User: What chemical problem does this site pose for a binder?

Model: The target, the Transcription regulator PadR N-terminal domain-containing protein from Eubacteriales, presents a largely helical surface where acidic side chains sit close to leucines and alanines, with basic residues off to one side. A binder has to cover the hydrophobic spots while accommodating charges that are costly to strip of water.

User: Here are the target and a 66-residue minibinder.

Target: MKGKPGRHVPAFVLLELAESSNYGLGILNGLKSKMPHCLFDTAGVYRALSALESDGLITASIPDPTHQQKKLYEISDLGREALKEYHEDIQMRYENLSFFLETYSRLEVAHDN

Starting binder: DSEIERLEALIEIVKAQIKKAVREWEKTKSKKRKKEIYAYVRILIEKKHNLTVRLDAAKGNYHNYD

Computed backbone of the complex, before any changes:
């Protein structure tokens, strides 16, 4: 259960697109190159892109009409508003994880030799 | 089967509602009204997510949802 891919995938995809527009594999490769422990996979990223597009948070275009399957994704204005909410949610989760790590360190010192 | 078809139809209806609400949000200039429309869009997005989970369960497809 812990460490399963897919956790927060839409938030990170949206964050990557806020930096620059990109194709789906470019988004995944960009995240893998920058995140120290990226467990995202192709299926998860494309599921997130589909959901974000249907939610109106990103748009897709086909800049080369001879390659209809190669979509260029771009964050929408609504997506930039939603990114603020993702930021607040991620911050709260980070604070809870920090509590866990700090508490574990105290317990480890108390019980360790 | 008919539950899958019903959920697919409901999802398409909610997707259309999202598009309409997003267009209204884009056109609205009032900060107060934009905040109200955005809250409505978030409700629709959550509804679509819940229907999608139910649809995947009805199809026997399970995966991690964010």
């Amino acid at each position: 259960m812990k460490g399963k891919p897919g956790r927060h995938v839409p938030a990170f995809v949206l964050l990557e697109l806020a930096e620059s527009s990109n194709y789906g594999l470019g988004i995944l490769n960009g995240l893998k190159s920058k995140m120290p422990h990226c467990l995202f996979d192709t299926a998860g990223v494309y599921r997130a892109l589909s959901a974000l597009e249907s939610d109106g948070l990103i748009t897709a275009s086909i800049p080369d009409p001879t390659h209809q399957q190669k979509k260029l994704y771009e964050i929408s204005d609504l997506g930039r508003e939603a990114l603020k909410e993702y930021h607040e949610d991620i911050q709260m989760r980070y604070e809870n994880l920090s509590f866990f790590l700090e508490t574990y360190s105290r317990l480890e010192v108390a019980h360790d030799n | 089967d008919s539950e899958i078809e019903r959920l697919e139809a409901l999802i398409e209806i909610v997707k259309a509602q999202i598009k309409k609400a997003v267009r209204e949000w884009e056109k609205t200039k009032s900060k107060k009204r934009k905040k109200e429309i955005y809250a409505y869009v978030r409700i629709l997005i959550e509804k679509k997510h819940n229907l999608t989970v139910r649809l995947d369960a009805a199809k026997g497809n399970y995966h991690n949802y964010d």

What are the answers based on?

Model: Every structure and outcome here is computed rather than measured, with changes in binding reflecting how a structure prediction model rates each variant's interface.

User: Begin with V41L+H63Y. The binder's V41, in helix 2, grazes target L78, and its H63, in the tail loop, rests against target R47. What happens?

Model: The pair is predicted to boost binding and becomes the working design. L41 packs against L78, plausibly thanks to its longer reach, while Y63 keeps the R47 contact. Binder V22 loosens from L78, and binder D66 from target H8 and V9. Neither mutation can be credited separately.

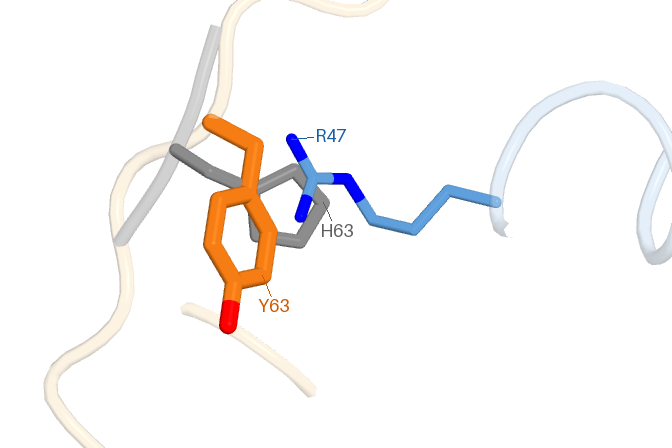
H63Y beside target R47, with the old side chain gray, the new one orange and target residues blue. Here and below, any dashes link polar atoms that lie close in one sampled model; some don't hold up in repeat predictions, and the text doesn't count them.

User: What about R42M+N64D? Binder R42, in helix 2, forms a salt bridge with target E85, and tail residue N64 brushes target P5 and G6.

Model: This scores above the working design and replaces it. M42 only skims E85, and D64 lightly touches target R7. The salt bridge is evidently dispensable here, but the contacts don't explain the gain.

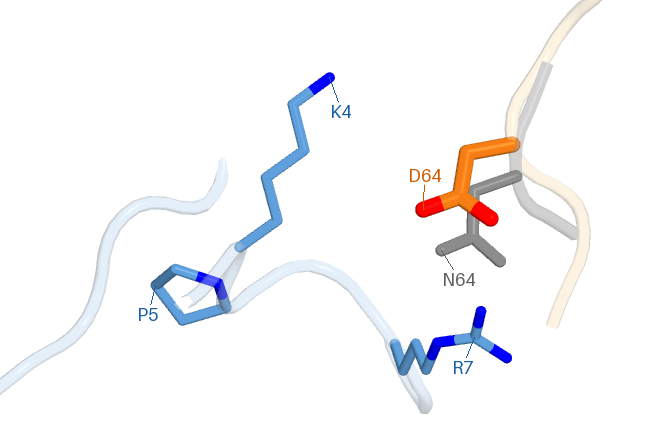
N64D with target K4, P5 and R7.

User: How does Y38P+L41V do? Binder Y38, in helix 2, lies against target L78, E81 and E85 and hydrogen-bonds to E85, while L41 meets L78.

Model: It is predicted to diminish binding. P38 retains L78 and E81, but V41 has no steady contact. The binder shifts: its V22 and M42 gain packing, while its W25 leaves target E81 and its K48 leaves target S54. Proline may strain the helix, and valine may be too short.

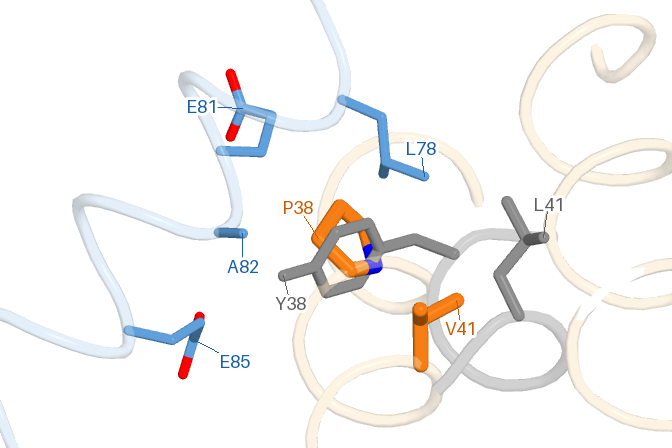
Y38P+L41V with target L78, E81, A82 and E85.

User: And M42L+D64P, where the binder's M42 skims target E85 and its D64 brushes target R7?

Model: That design scores far below the working design. The model cannot place it reliably, so there are no new contacts to interpret. Proline might restrict the tail, but leucine could also contribute.

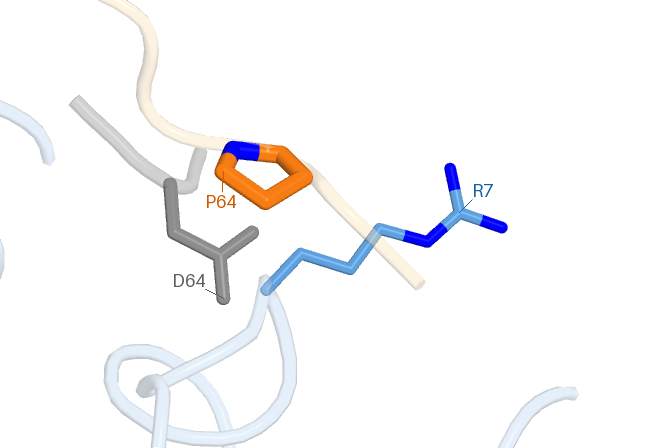
D64P with target R7.

User: Consider Y63Q+D64T. In the binder's tail, Y63 packs against target R47, and D64 just reaches target R7.

Model: Predicted binding diminishes sharply. Q63 still touches R47 and even hydrogen-bonds to it, while T64 has no lasting contact. An aromatic face may suit arginine's flat, charged group better than an amide does, though the threonine clouds that inference.

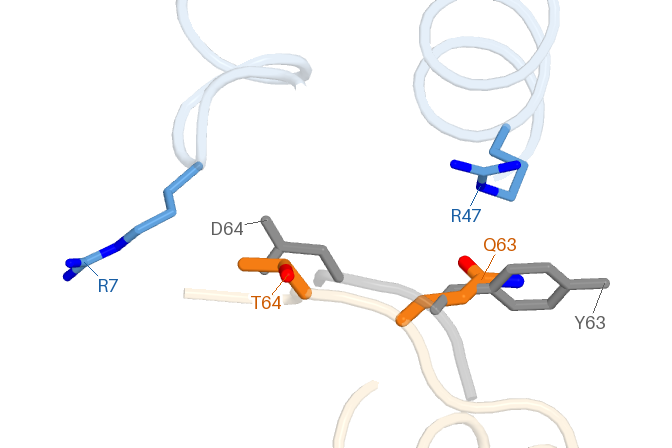
Y63Q+D64T with target R7 and R47.

User: What does Y38V+D66F do? Binder Y38 spans target L78, E81 and E85, and the terminal D66 grazes target R7, H8 and V9.

Model: It scores about level with the working design, which stays. V38 keeps only E81, and F66 finds no stable partner. The binder shifts much as with Y38P+L41V, its V22 gaining target L78 and its M42 gaining target A82 and E85, which may offset the losses.

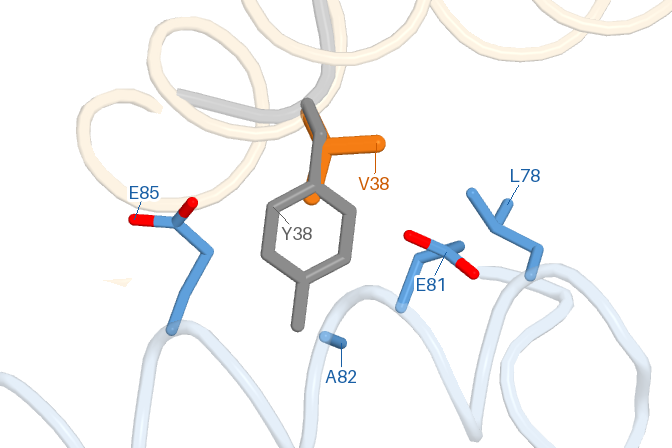
Y38V with target L78, E81, A82 and E85, the old binder overlaid on the new pose.

User: How about M42T+D66S? Binder M42 is barely in contact with target E85, as D66 is with target R7, H8 and V9.

Model: Together they are predicted to diminish binding. T42 loses touch with the target, and S66 brushes G6, R7 and H8. Threonine is shorter and less suited to helices than methionine, which could matter, but such faint contacts settle little.

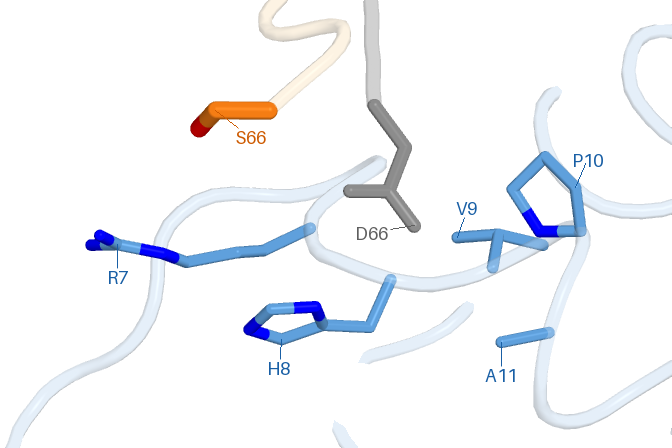
D66S with target residues R7 through A11.

User: What if Y38H alone replaces the binder tyrosine that covers target L78, E81 and E85?

Model: The design scores far below the working design. H38 touches only E81, and the binder shifts, gaining packing through V22 and M42 and losing some through W25 and K48. Histidine seems a poor substitute, yet the valine design loses similar contacts and holds level, so the contacts don't explain this large drop.

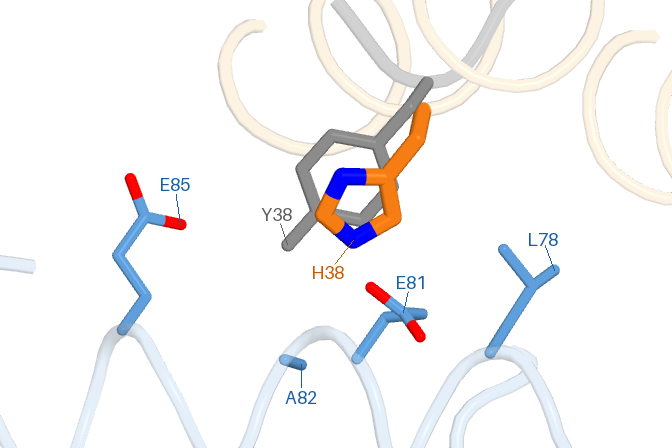
Y38H with target L78, E81, A82 and E85.

User: And Y63F, at the binder tyrosine resting on target R47?

Model: Predicted binding is essentially unchanged, and the working design keeps tyrosine. F63 packs against R47 too, suggesting that the hydroxyl adds little to what the ring provides.

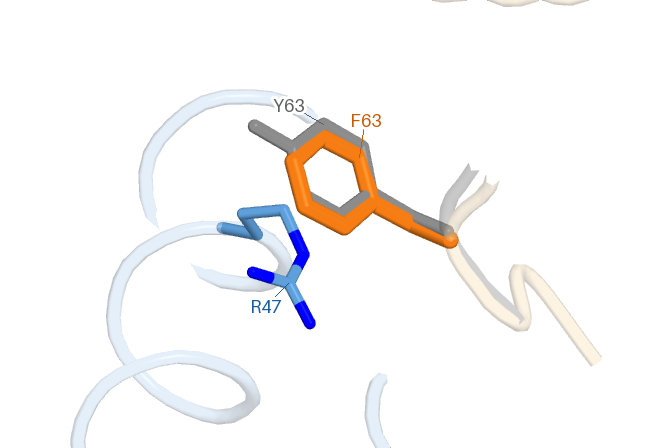
Y63F with target R47.

User: What comes of V22P+D66L? Binder V22, in helix 1, grazes target L78, and D66 grazes target R7, H8 and V9.

Model: They are predicted to diminish binding greatly, and no trustworthy arrangement of the complex emerges. Proline lacks the backbone NH that a helix needs, so disruption of helix 1 is plausible, although the two mutations aren't separated.

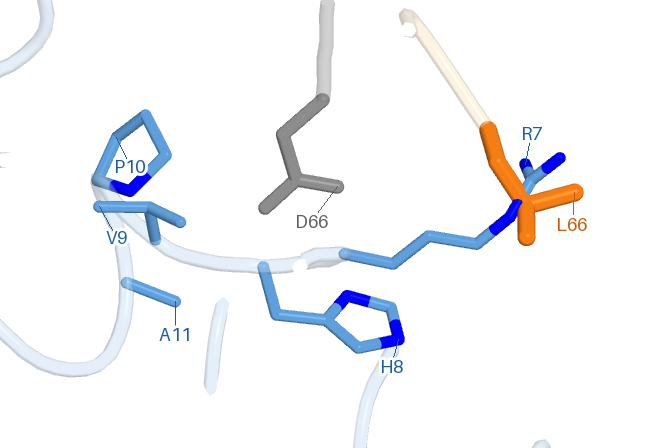
D66L with target residues R7 through A11, the variant overlaid on the earlier design's pose.

User: How does I45W fare? Binder I45, in helix 2, packs against target D55.

Model: It is predicted to boost binding and is carried into the working design. W45 lies against target D55, L57 and L78 and hydrogen-bonds to the D55 backbone, while binder V22 regains L78. Tryptophan probably fits because its broad ring reaches both leucines and its ring NH can satisfy a backbone carbonyl.

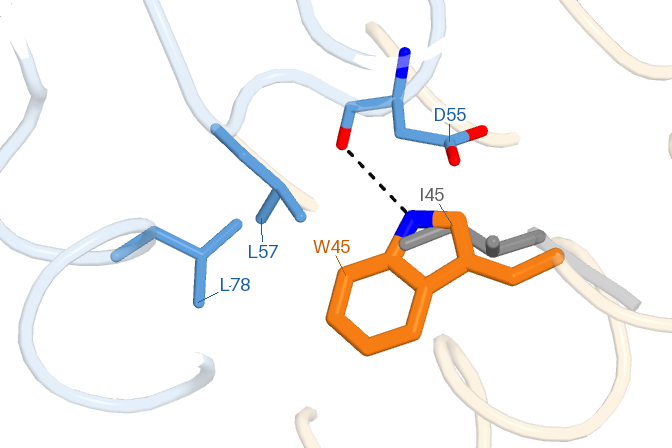
I45W with target D55, L57 and L78.

User: What about K48H+D64N? Binder K48, in helix 2, packs against and hydrogen-bonds to target S54 and forms a salt bridge with target D55. Binder D64 now brushes target K4, P5 and G6.

Model: This scores below the working design. H48 keeps just a hydrogen bond to D55, and N64 skims K4 and R7. Histidine is shorter and mostly neutral, so the lost charge pairing may be responsible.

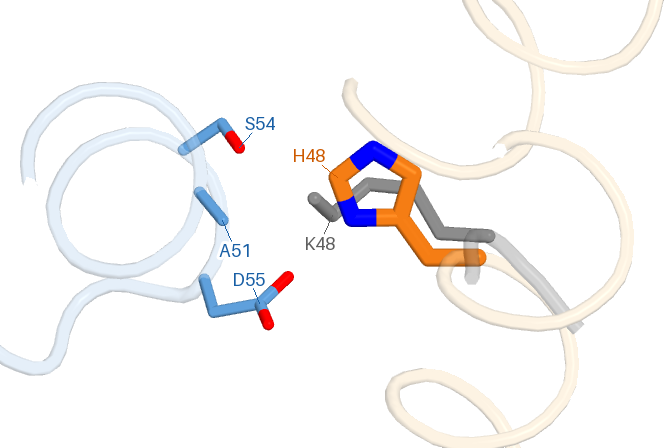
K48H with target A51, S54 and D55.

User: And D64L+D66Y in the binder's tail? D64 brushes target K4, P5 and G6, while D66 now has no steady partner.

Model: Binding is predicted to diminish. The binder shifts, L64 makes no consistent contact, and Y66 only grazes target R7. Removing two negative charges near a basic loop could be unfavorable, with little packing gained in return.

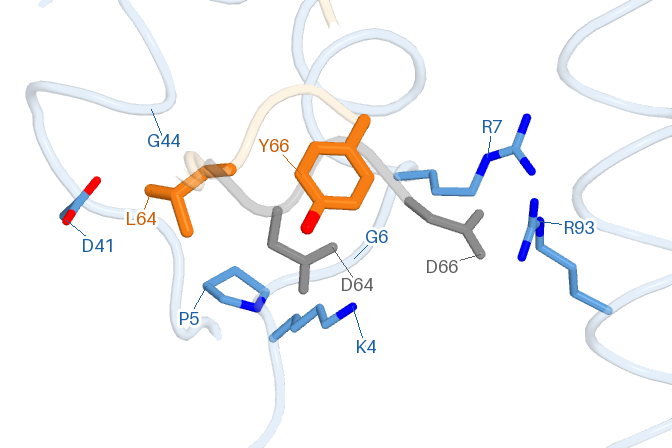
D64L+D66Y with target K4, P5, G6, R7, D41, G44 and R93.

User: Consider K48R+D64N. Binder K48 holds target S54 and D55, and D64 lightly touches target K4, P5 and G6.

Model: The score barely moves, so the working design stands. R48 preserves the D55 salt bridge and packs against target A51 instead of S54, while N64 brushes R7. Since the histidine design also carries D64N, the comparison favors a long, positive side chain at binder position 48.

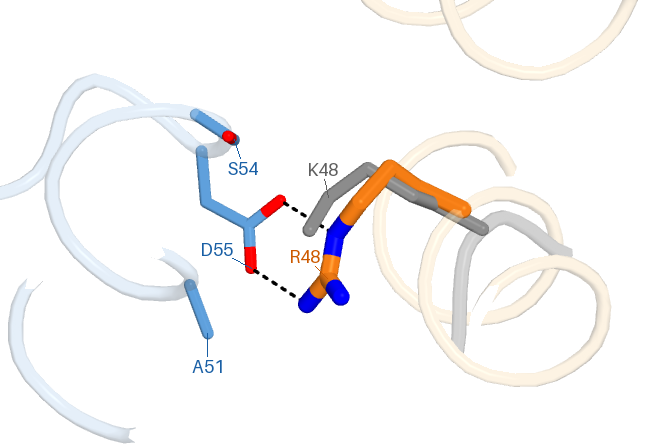
K48R with target A51, S54 and D55.

User: What happens with Y63F+D64N, given that binder Y63 sits on target R47 and D64 skims target K4, P5 and G6?

Model: It scores on a par with the working design and isn't adopted. F63 keeps R47, and N64 grazes P5, G6 and R7. Y63F made little difference alone, so the charge at binder position 64 appears to matter little by itself.

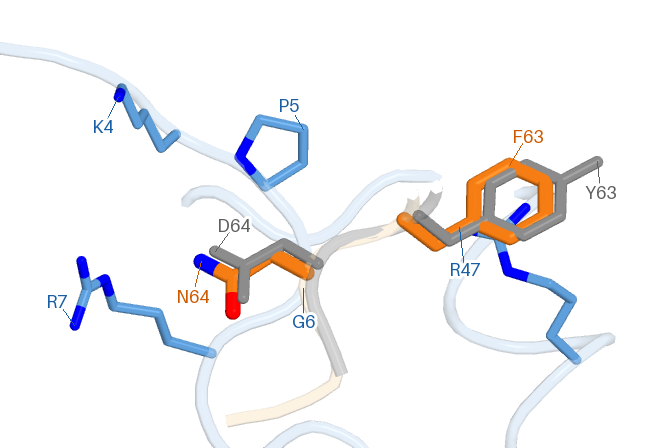
Y63F+D64N with target K4, P5, G6, R7 and R47.

User: How about I18H+D64N? Binder I18, in helix 1, packs against target D55, and D64 brushes target K4, P5 and G6.

Model: A large drop puts it far below the working design. H18 touches D55 and hydrogen-bonds to its backbone, while N64 has no stable contact. Binder K15 and K48 stop packing against target S54, though K48 gains a hydrogen bond to its backbone. D64N is tolerated elsewhere, which suggests, without isolating the cause, that a polar ring fits poorly at position 18.

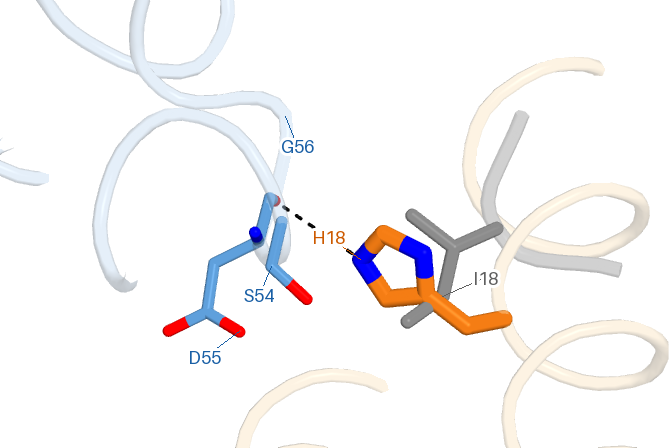
I18H with target S54, D55 and G56.

User: And K15H+Y65E? Binder K15, in helix 1, rests against target S54, and tail residue Y65 has no steady contact.

Model: The combination is predicted to diminish binding. H15 still meets S54, and E65 gains contact with target R7, so the contacts don't account for the decline.

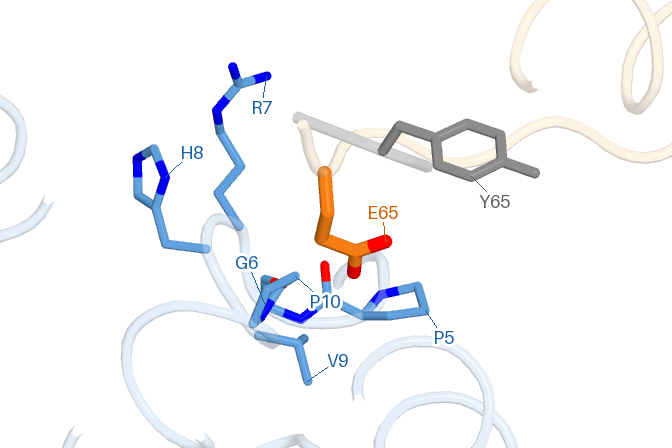
Y65E with target residues P5 through P10.

User: What does D64R+Y65R do? Binder D64 grazes target K4, P5 and G6, and Y65 has no regular partner.

Model: It scores below the working design. Neither arginine makes a lasting contact. Repulsion from target K4 and R7 is a possible reason.

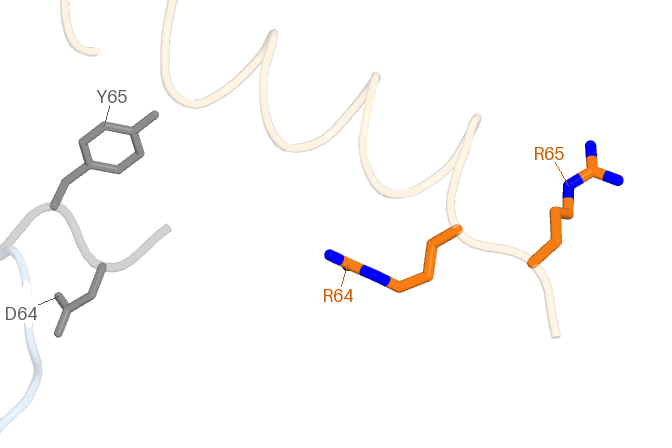
D64R+Y65R, with the old binder overlaid on the new pose and no target residue close enough to draw.

User: Which design is best overall?

Model: The working design carrying V41L+R42M+I45W+H63Y+N64D. It scores far above the starting binder, and its interface is predicted with confidence.

Its sequence: DSEIERLEALIEIVKAQIKKAVREWEKTKSKKRKKEIYAYLMILWEKKHNLTVRLDAAKGNYYDYD

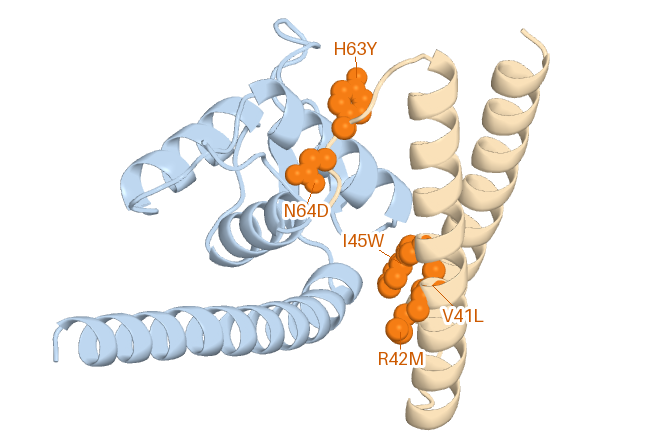
The whole final complex, with the target pale blue, the binder pale orange and side chains that differ from the start as orange spheres.

User: So what does this target want from a binder?

Model: The predictions favor a hydrophobic cluster around target L78, made from binder V22, W25, Y38, L41 and W45. The clearest single gain is tryptophan at 45, which also reaches target L57 and the D55 backbone. Beside the cluster, they favor nonpolar I18 against target D55, and lysine or arginine at 48 to pair with its charge, with binder K15 resting on target S54. In the tail, tyrosine or phenylalanine at 63 suits target R47. The best design has methionine at 42, with no salt bridge to target E85.

They disfavor histidine at binder position 38 and, less directly, at 18 and 48. Every design that introduces proline scores lower, though always alongside another mutation. Tail positions 64 to 66 make faint contacts, yet stripping both acids or adding two arginines there is predicted to diminish binding. A new hydrogen bond is no guarantee either, as the designs with binder Q63 and H18 each gain one and score far lower.